Researcher: The target is a plant glutathione transferase: MGFCFHNLGVTESRAIIRYHAEKYRSQWTELLGNTVEERGQVENWLEVEAHNFNPHIYNLTLQVMFSSKMEFSRDENVIRESEEKLSRVLDIYEERLSKSKYLAGDFSSLADLSHLPFTQYLVGPIEKEYMITSRKHVNAWWNDISSRPSWQKVLQLYPTPL
The starting design is an 87-residue minibinder: MRKKLRKAWEKVVKEFLKLLEKVEDPEEKILLLLFFLNLVQFFEFFEKNFSSKGGGGDDDDDDEEKFEAFFSAAKAFPAFEKFFKDD

Co-folded model of the target and the binder:
């Protein structure tokens, strides 16, 4: 970790993930793409995840999974708005994935894997898997990336609460 | 109370980094880091909302109790057992 340990925030965490992705590039060359053009696509879809996907699924997770455990009031308006906005994002993903096996191209990359933790919550304890399964290409994409043995092993080490 | 919460979080970060060093497979390391990112997001929410809220139930002991309950519940998961040793 080249960053300040006690000031670790979301920006620093995303940077740390990029650092490790570069560190392992020789062992996992497709993770960031193999060309400047592929890298551009990976970076584009990482920005889409951070800017468009993450805020809405994060709010939904807080309201549905953590409100009762953390004793704050569940806000049904936030839930509805977050689901609506997430649905629009998933419609964009559905169109992209109808033309490409993975978000950045015909190779699995960090852009796809960055969706694993929050989408696992969505299909599991949030109980809104219909948002994924109702979209043919998003569903195929999710089944592909979530079936990775490495992800299943991480889930055993770090299971969702519930 | 902010100081107490920050200290607990630094312990979680320290123990996560130890776990990360033990995992040798690069793919598993990346996926663990991605999962850890979501914990950072939740911690920032807790820090912001429990530290900056002056609202009802805003006893410092209440905020500490809520964070301790959160971390105690996290200890029920195998990946976190090492982070929160039964001391």
């Amino acid at each position: 970790m080249g960053f300040c340990f006690h000031n670790l925030g979301v920006t620093e965490s995303r940077a740390i993930i990029r650092y490790h992705a570069e560190k392992y590039r020789s062992q996992w060359t497709e993770l960031l793409g193999n060309t400047v053009e592929e890298r551009g696509q990976v970076e584009n879809w990482l920005e889409v995840e951070a800017h468009n996907f993450n805020p809405h699924i994060y709010n939904l997770t807080l309201q549905v999974m953590f409100s009762s455990k953390m004793e704050f009031s569940r806000d049904e308006n936030v839930i509805r708005e977050s689901e609506e906005k997430l649905s629009r994002v998933l419609d964009i993903y559905e169109e992209r994935l109808s033309k490409s096996k993975y978000l950045a191209g015909d190779f699995s990359s960090l852009a796809d894997l960055s969706h694993l933790p929050f989408t696992q919550y969505l299909v599991g304890p949030i109980e809104k898997e219909y948002m994924i399964t109702s979209r043919k290409h998003v569903n195929a994409w999710w089944n592909d990336i979530s079936s990775r043995p490495s992800w299943q092993k991480v889930l055993q080490l770090y299971p969702t609460p519930l | 109370m902010r100081k107490k919460l920050r200290k607990a979080w630094e312990k979680v970060v320290k123990e996560f980094l130890k776990l990360l060093e033990k995992v040798e497979d690069p793919e598993e390391k990346i996926l663990l880091l991605l999962f850890f990112l979501n914990l950072v997001q939740f911690f920032e929410f807790f820090e912001k909302n429990f530290s900056s809220k002056g609202g009802g139930g805003d006893d410092d002991d209440d905020d500490e109790e809520k964070f301790e309950a959160f971390f105690s519940a996290a200890k029920a998961f195998p990946a976190f057992e090492k982070f929160f040793k039964d001391d």
How does it sit?

Modeller: Every structure and binding outcome here is computed, with none measured. The binder lays helix 2 across a largely helical, hydrophobic surface. At one end, its E27 and E28 form salt bridges with target R148 and K153. Midway, its L34 and L37 meet target I17, and farther along its F42 rests among target Y58, L62, F66 and F118. Helix 1 touches the target's N-terminal loop, and helix 4 lies near its C-terminus.

Researcher: Can you tell me whether F16→I/L34→I damages the interface?

Modeller: No, it is predicted to benefit binding and becomes the running best. Binder position 16, in helix 1, has no lasting target contact either way. In helix 2, L34 lies against target I17, L113 and S114, whereas I34 meets L110, L113 and P117 as the pose shifts. The branched isoleucine may suit this nonpolar patch, but the two mutations share the credit.

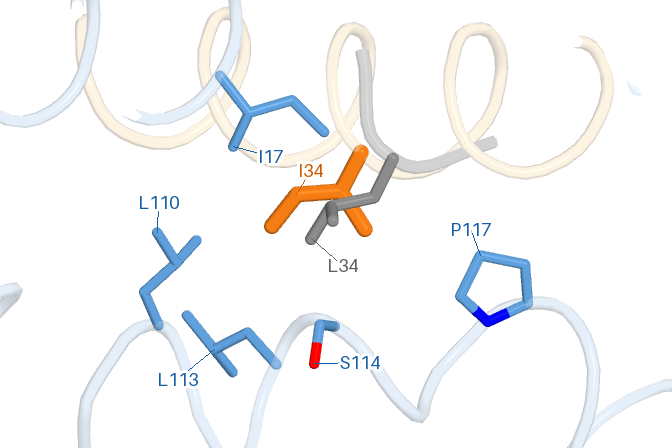
L34→I with target I17, L110, L113, S114 and P117, the old side chain gray, the new one orange and target residues blue. Dashes in these pictures mark polar contacts in a single prediction; the text goes by what most predictions agree on, which may be fewer bonds.

Researcher: Does I30→L/A73→I represent an improvement?

Modeller: No, a predicted regression. Binder I30 nestles against target H20, W28 and L31, and leucine, branching farther from the backbone, loses L31. In helix 3, the larger I73 trades target F66 for M70. Either change in shape could be responsible.

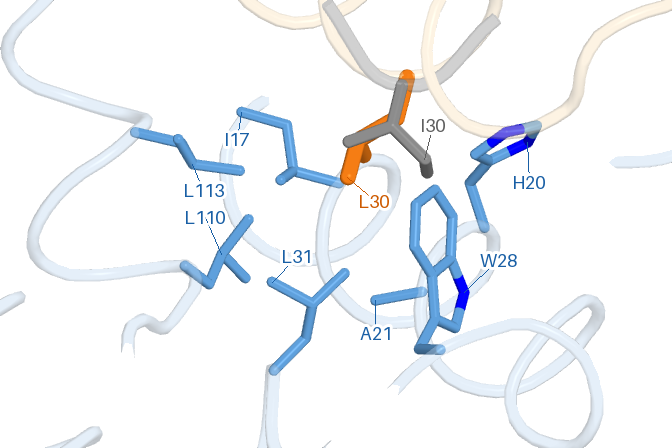
I30→L near target H20, W28 and L31.

Researcher: Is F36→I/L39→M a gain-of-affinity pair?

Modeller: No, it reduces predicted affinity. In binder helix 2, F36 leans on target Y158, which isoleucine no longer holds, while M39 keeps leucine's contacts with target F118 and Y121. Losing the aromatic pairing is a plausible cause, though methionine's flexibility could also cost something.

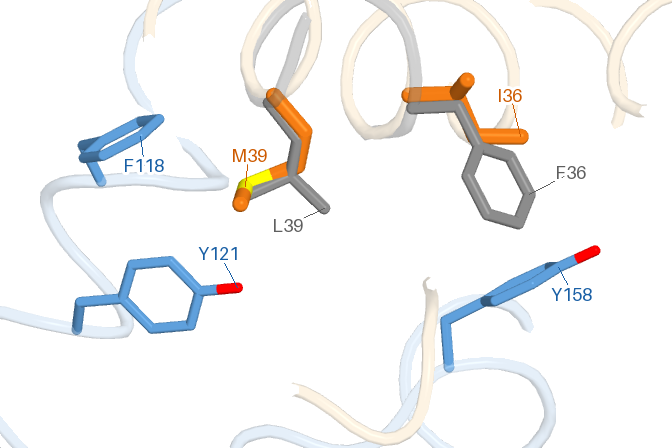
F36→I and L39→M with target F118, Y121 and Y158.

Researcher: Does I30→V/F70→W improve binding?

Modeller: No, it's roughly neutral in the prediction, so neither is kept. Binder V30 loses target H20 but retains W28 and L31, perhaps because it branches like isoleucine. In helix 3, W70 covers target L62 and M70 just as phenylalanine does.

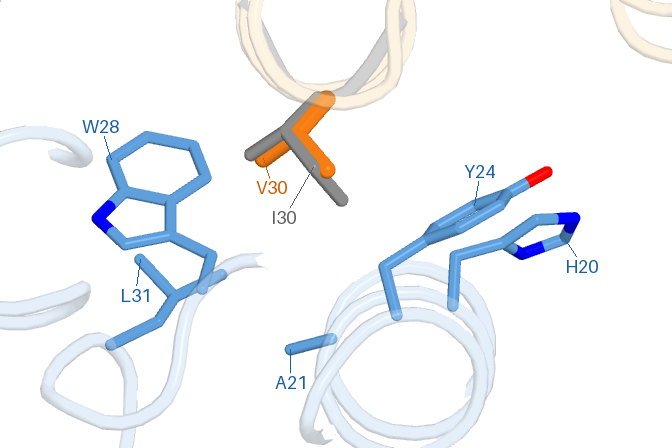
I30→V beside target H20, W28 and L31.

Researcher: Does F46→L/K53→E improve binding, or is it a liability?

Modeller: Neither; it's predicted to be neutral. Leucine at binder position 46, late in helix 2, still touches target L62, so a ring seems dispensable there. The charge reversal at 53 falls in a binder loop with no persistent target contact.

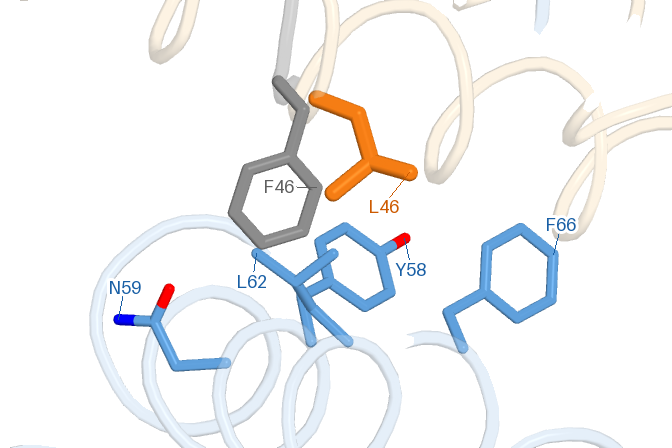
F46→L near target Y58, L62 and F66.

Researcher: Would F42→M/K53→M damage the interface?

Modeller: No, binding is expected to hold, without a gain. Binder M42 keeps phenylalanine's contacts with target Y58, T61, F66 and F118, giving up L62. A long nonpolar chain apparently fills much of this aromatic pocket. In the binder loop, M53 now reaches target F72.

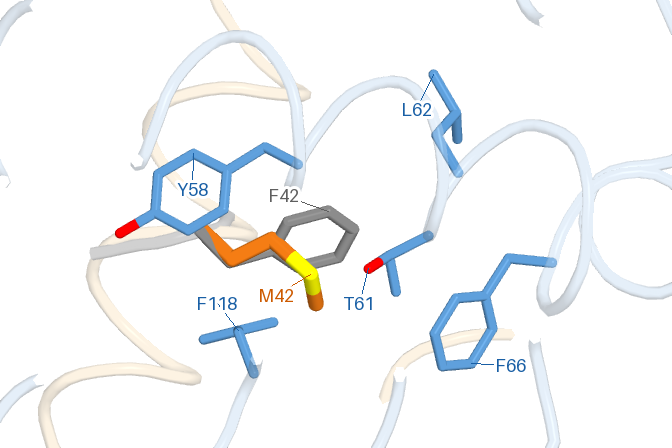
F42→M among target Y58, T61, L62, F66 and F118.

Researcher: Is the I30→R/L37→Y variant an improvement?

Modeller: No, a large predicted regression. Binder R30 gains a salt bridge with target E30 and a hydrogen bond to the target's Q27 backbone, but leaves H20. Binder L37 fits against target S13, I16 and I17, of which tyrosine keeps only I17. The pose shifts, and contacts with target Y24 are lost. Charge and bulk probably disturb these close-fitting sites, though their effects can't be separated.

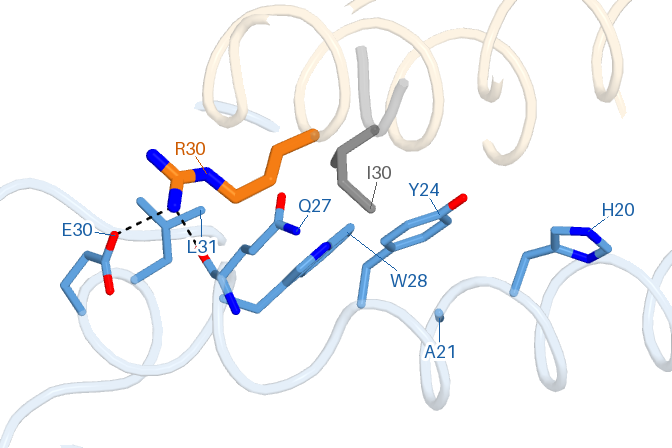
I30→R with target H20, Q27, W28, E30 and L31.

Researcher: Does F42→S/F46→L raise affinity?

Modeller: No, predicted affinity falls sharply. Binder S42 only grazes target Y58 and F66 in the pocket phenylalanine fills, L46 loses target L62, and the pose moves. Since F46→L is tolerated alongside K53→E, the small, polar serine is the likelier cause.

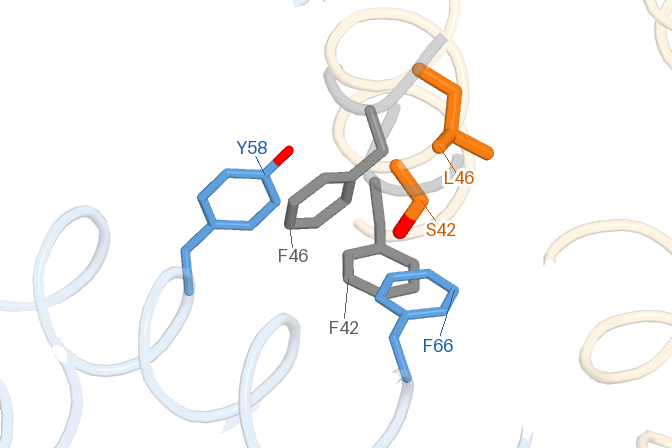
F42→S and F46→L with target Y58 and F66, the old binder overlaid on the new pose.

Researcher: Does N38→Y/Q41→Y improve binding?

Modeller: No, it makes predicted binding worse. In the middle of helix 2, binder Y38 adds target Y121 to asparagine's P117 and F118. Binder Y41 keeps glutamine's hydrogen bond to target R14, adds one to N54, and touches V10, Y58 and F118. But the pose shifts, and binder I30 and I34 lose target L31 and L110 respectively. The rings may gain locally while displacing the rest of the helix.

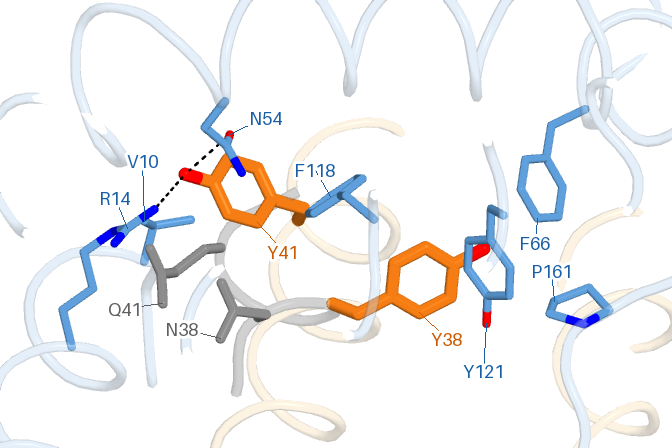
N38→Y and Q41→Y near target V10, R14, N54, F118 and Y121.

Researcher: Is R6→K/L31→A a help or a liability?

Modeller: Neither; the prediction is about level. In helix 1, binder R6 only brushes target G9, and lysine makes no stable contact. In helix 2, alanine at 31 keeps target S150 but loses W151, and binder E27 loses its hydrogen bond to S150. Those contacts appear to be expendable.

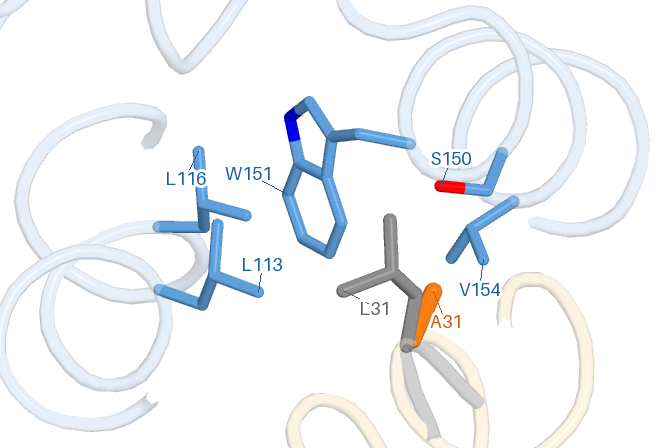
L31→A near target S150, W151 and V154.

Researcher: Can you tell me whether F42→M/A69→E harms the interface?

Modeller: No, predicted binding stays about the same. Binder M42 again preserves the pocket contacts apart from target L62. Position 69, in binder helix 3, just skims target M70 as either alanine or glutamate, so the charge probably escapes burial.

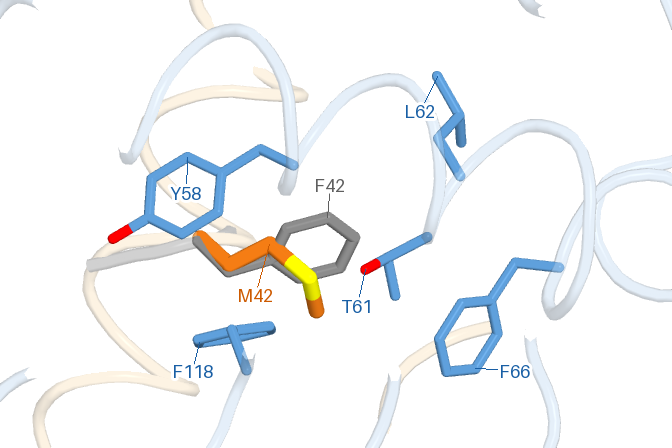
F42→M surrounded by target Y58, T61, L62, F66 and F118.

Researcher: Does V13→I/F45→A represent an improvement?

Modeller: No; predicted binding is neither better nor worse. In helix 1, binder I13 firms up valine's faint contact with target I16. In helix 2, alanine at 45 loses target P55 but still meets Y58. Either that ring contributes little or the mutations offset each other.

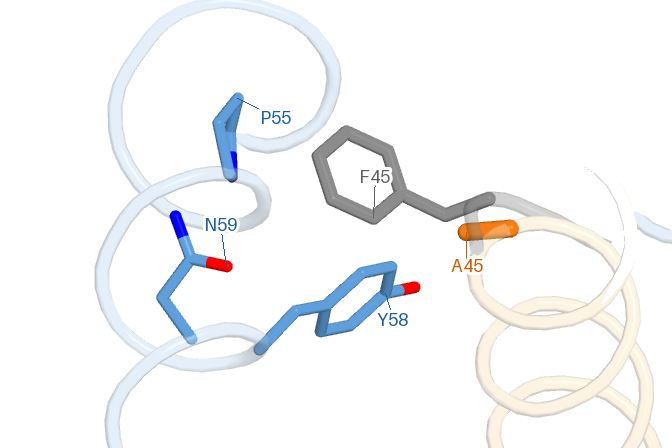
F45→A beside target P55, Y58 and N59.

Researcher: Is E10→D/K53→Q a gain in affinity?

Modeller: No, predicted affinity is essentially unchanged. Shortening binder E10 in helix 1 removes a glancing contact with target G9, and loop position 53 stays free of the target. Both appear peripheral.

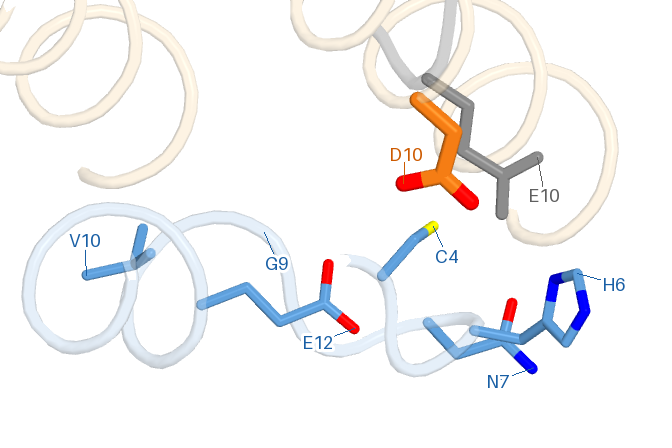
E10→D near target H6, N7 and G9.

Researcher: Does Q41→D/K85→E improve binding?

Modeller: No, it's computed to be roughly neutral. Binder Q41 hydrogen-bonds to target R14, while the shorter aspartate bonds to S13, so one polar partner may stand in for another. Position 85, in the binder's tail, has no regular target contact before or after.

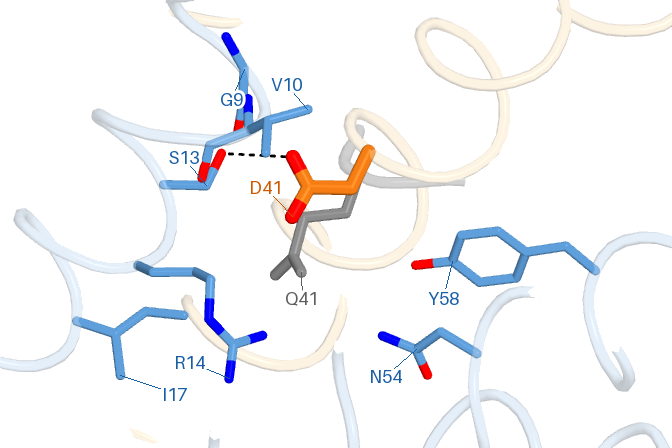
Q41→D with target S13, R14 and Y58.

Researcher: Does L20→I/F70→W improve binding, or is it a liability?

Modeller: It greatly improves predicted binding and becomes the running best. Binder position 20, in helix 1, has no sustained target contact either way. W70 loses phenylalanine's contact with target L62 and only brushes M70. Elsewhere, binder V13 gains target L8 and binder E21 hydrogen-bonds to target H20, although binder K29 nears the like-charged target K23.

The contacts at the mutated sites don't explain the gain. F70→W is neutral when paired with I30→V, so L20→I may help seat helix 1, but neither is tested alone.

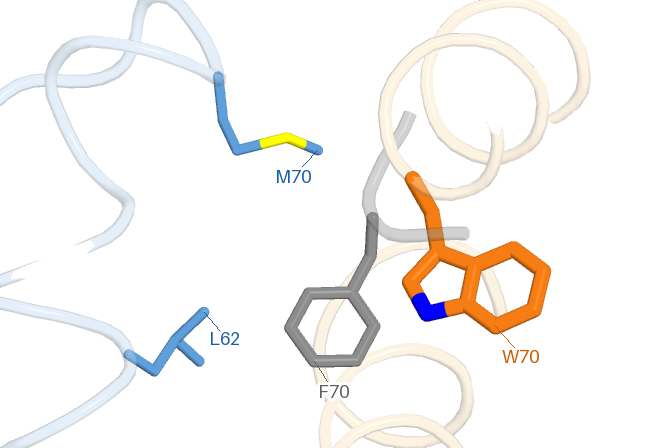
F70→W with target L62 and M70.

Researcher: Would Q41→N/A74→L damage the interface?

Modeller: No, binding is expected to hold, with no advance. In the running best, binder Q41 touches target V10 and hydrogen-bonds to Y58. Asparagine bonds to target S13 instead, as aspartate does. Position 74, in binder helix 3, makes no lasting target contact as alanine or leucine.

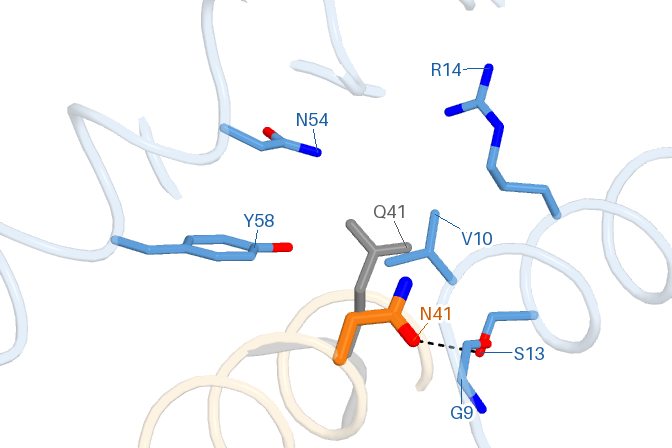
Q41→N near target V10, S13 and Y58.

Researcher: Is R2→S/A74→L an improvement?

Modeller: No, a predicted regression. Neither binder position 2, at the start of helix 1, nor 74 engages the target before or after. Binder F46 exchanges target F66 and M70 for Y58, but the contacts give no clear cause. A74→L is tolerated with Q41→N, which casts some suspicion on R2→S.

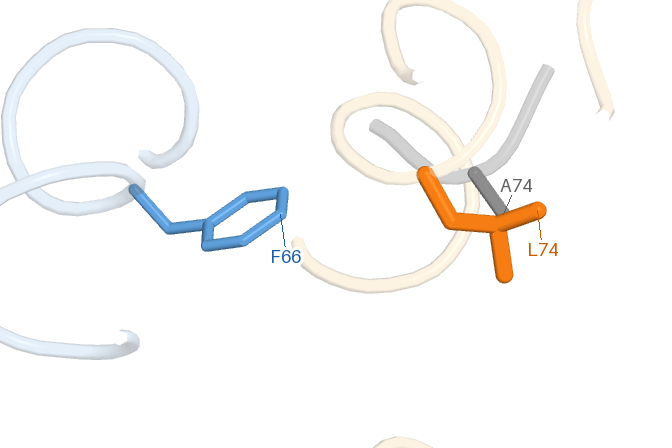
A74→L with target F66.

Researcher: Which design is best overall, and what does this target want?

Modeller: The best carries F16→I/L20→I/L34→I/F70→W and is predicted to bind far better than the start, with a confidently modelled interface: MRKKLRKAWEKVVKEILKLIEKVEDPEEKILLLIFFLNLVQFFEFFEKNFSSKGGGGDDDDDDEEKFEAWFSAAKAFPAFEKFFKDD

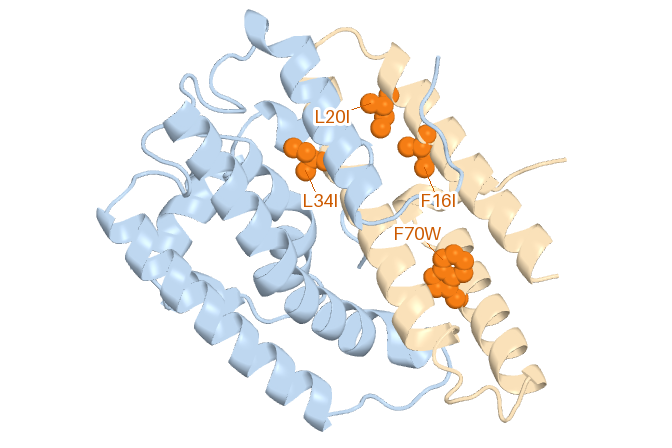
The final complex, with the target pale blue, the binder pale orange and side chains that differ from the start as orange spheres.

Modeller: The predictions favor a hydrophobic helix 2 with side chains sized to each site. On the binder, that means isoleucine or valine at 30 against target W28 and L31, isoleucine at 34 against L110, L113 and P117, and leucine at 37 against I16 and I17. An aromatic at 36 suits target Y158, and phenylalanine or methionine at 42 suits the pocket formed by target Y58, F66 and F118.

Binder position 41 accepts glutamine, asparagine or aspartate as a hydrogen-bonding partner. Binder E27 and E28 retain their salt bridges to target R148 and K153, though neither is varied. Positions 31, 45 and 46 tolerate smaller nonpolar residues, and the preferred design also has I16, I20 and W70, which make little direct contact.

The predictions disfavor serine at 42, arginine at 30 with tyrosine at 37, and tyrosines at both 38 and 41. Because every candidate pairs mutations, these preferences are inferences, but they suggest that new contacts are a poor trade when they unseat the helix.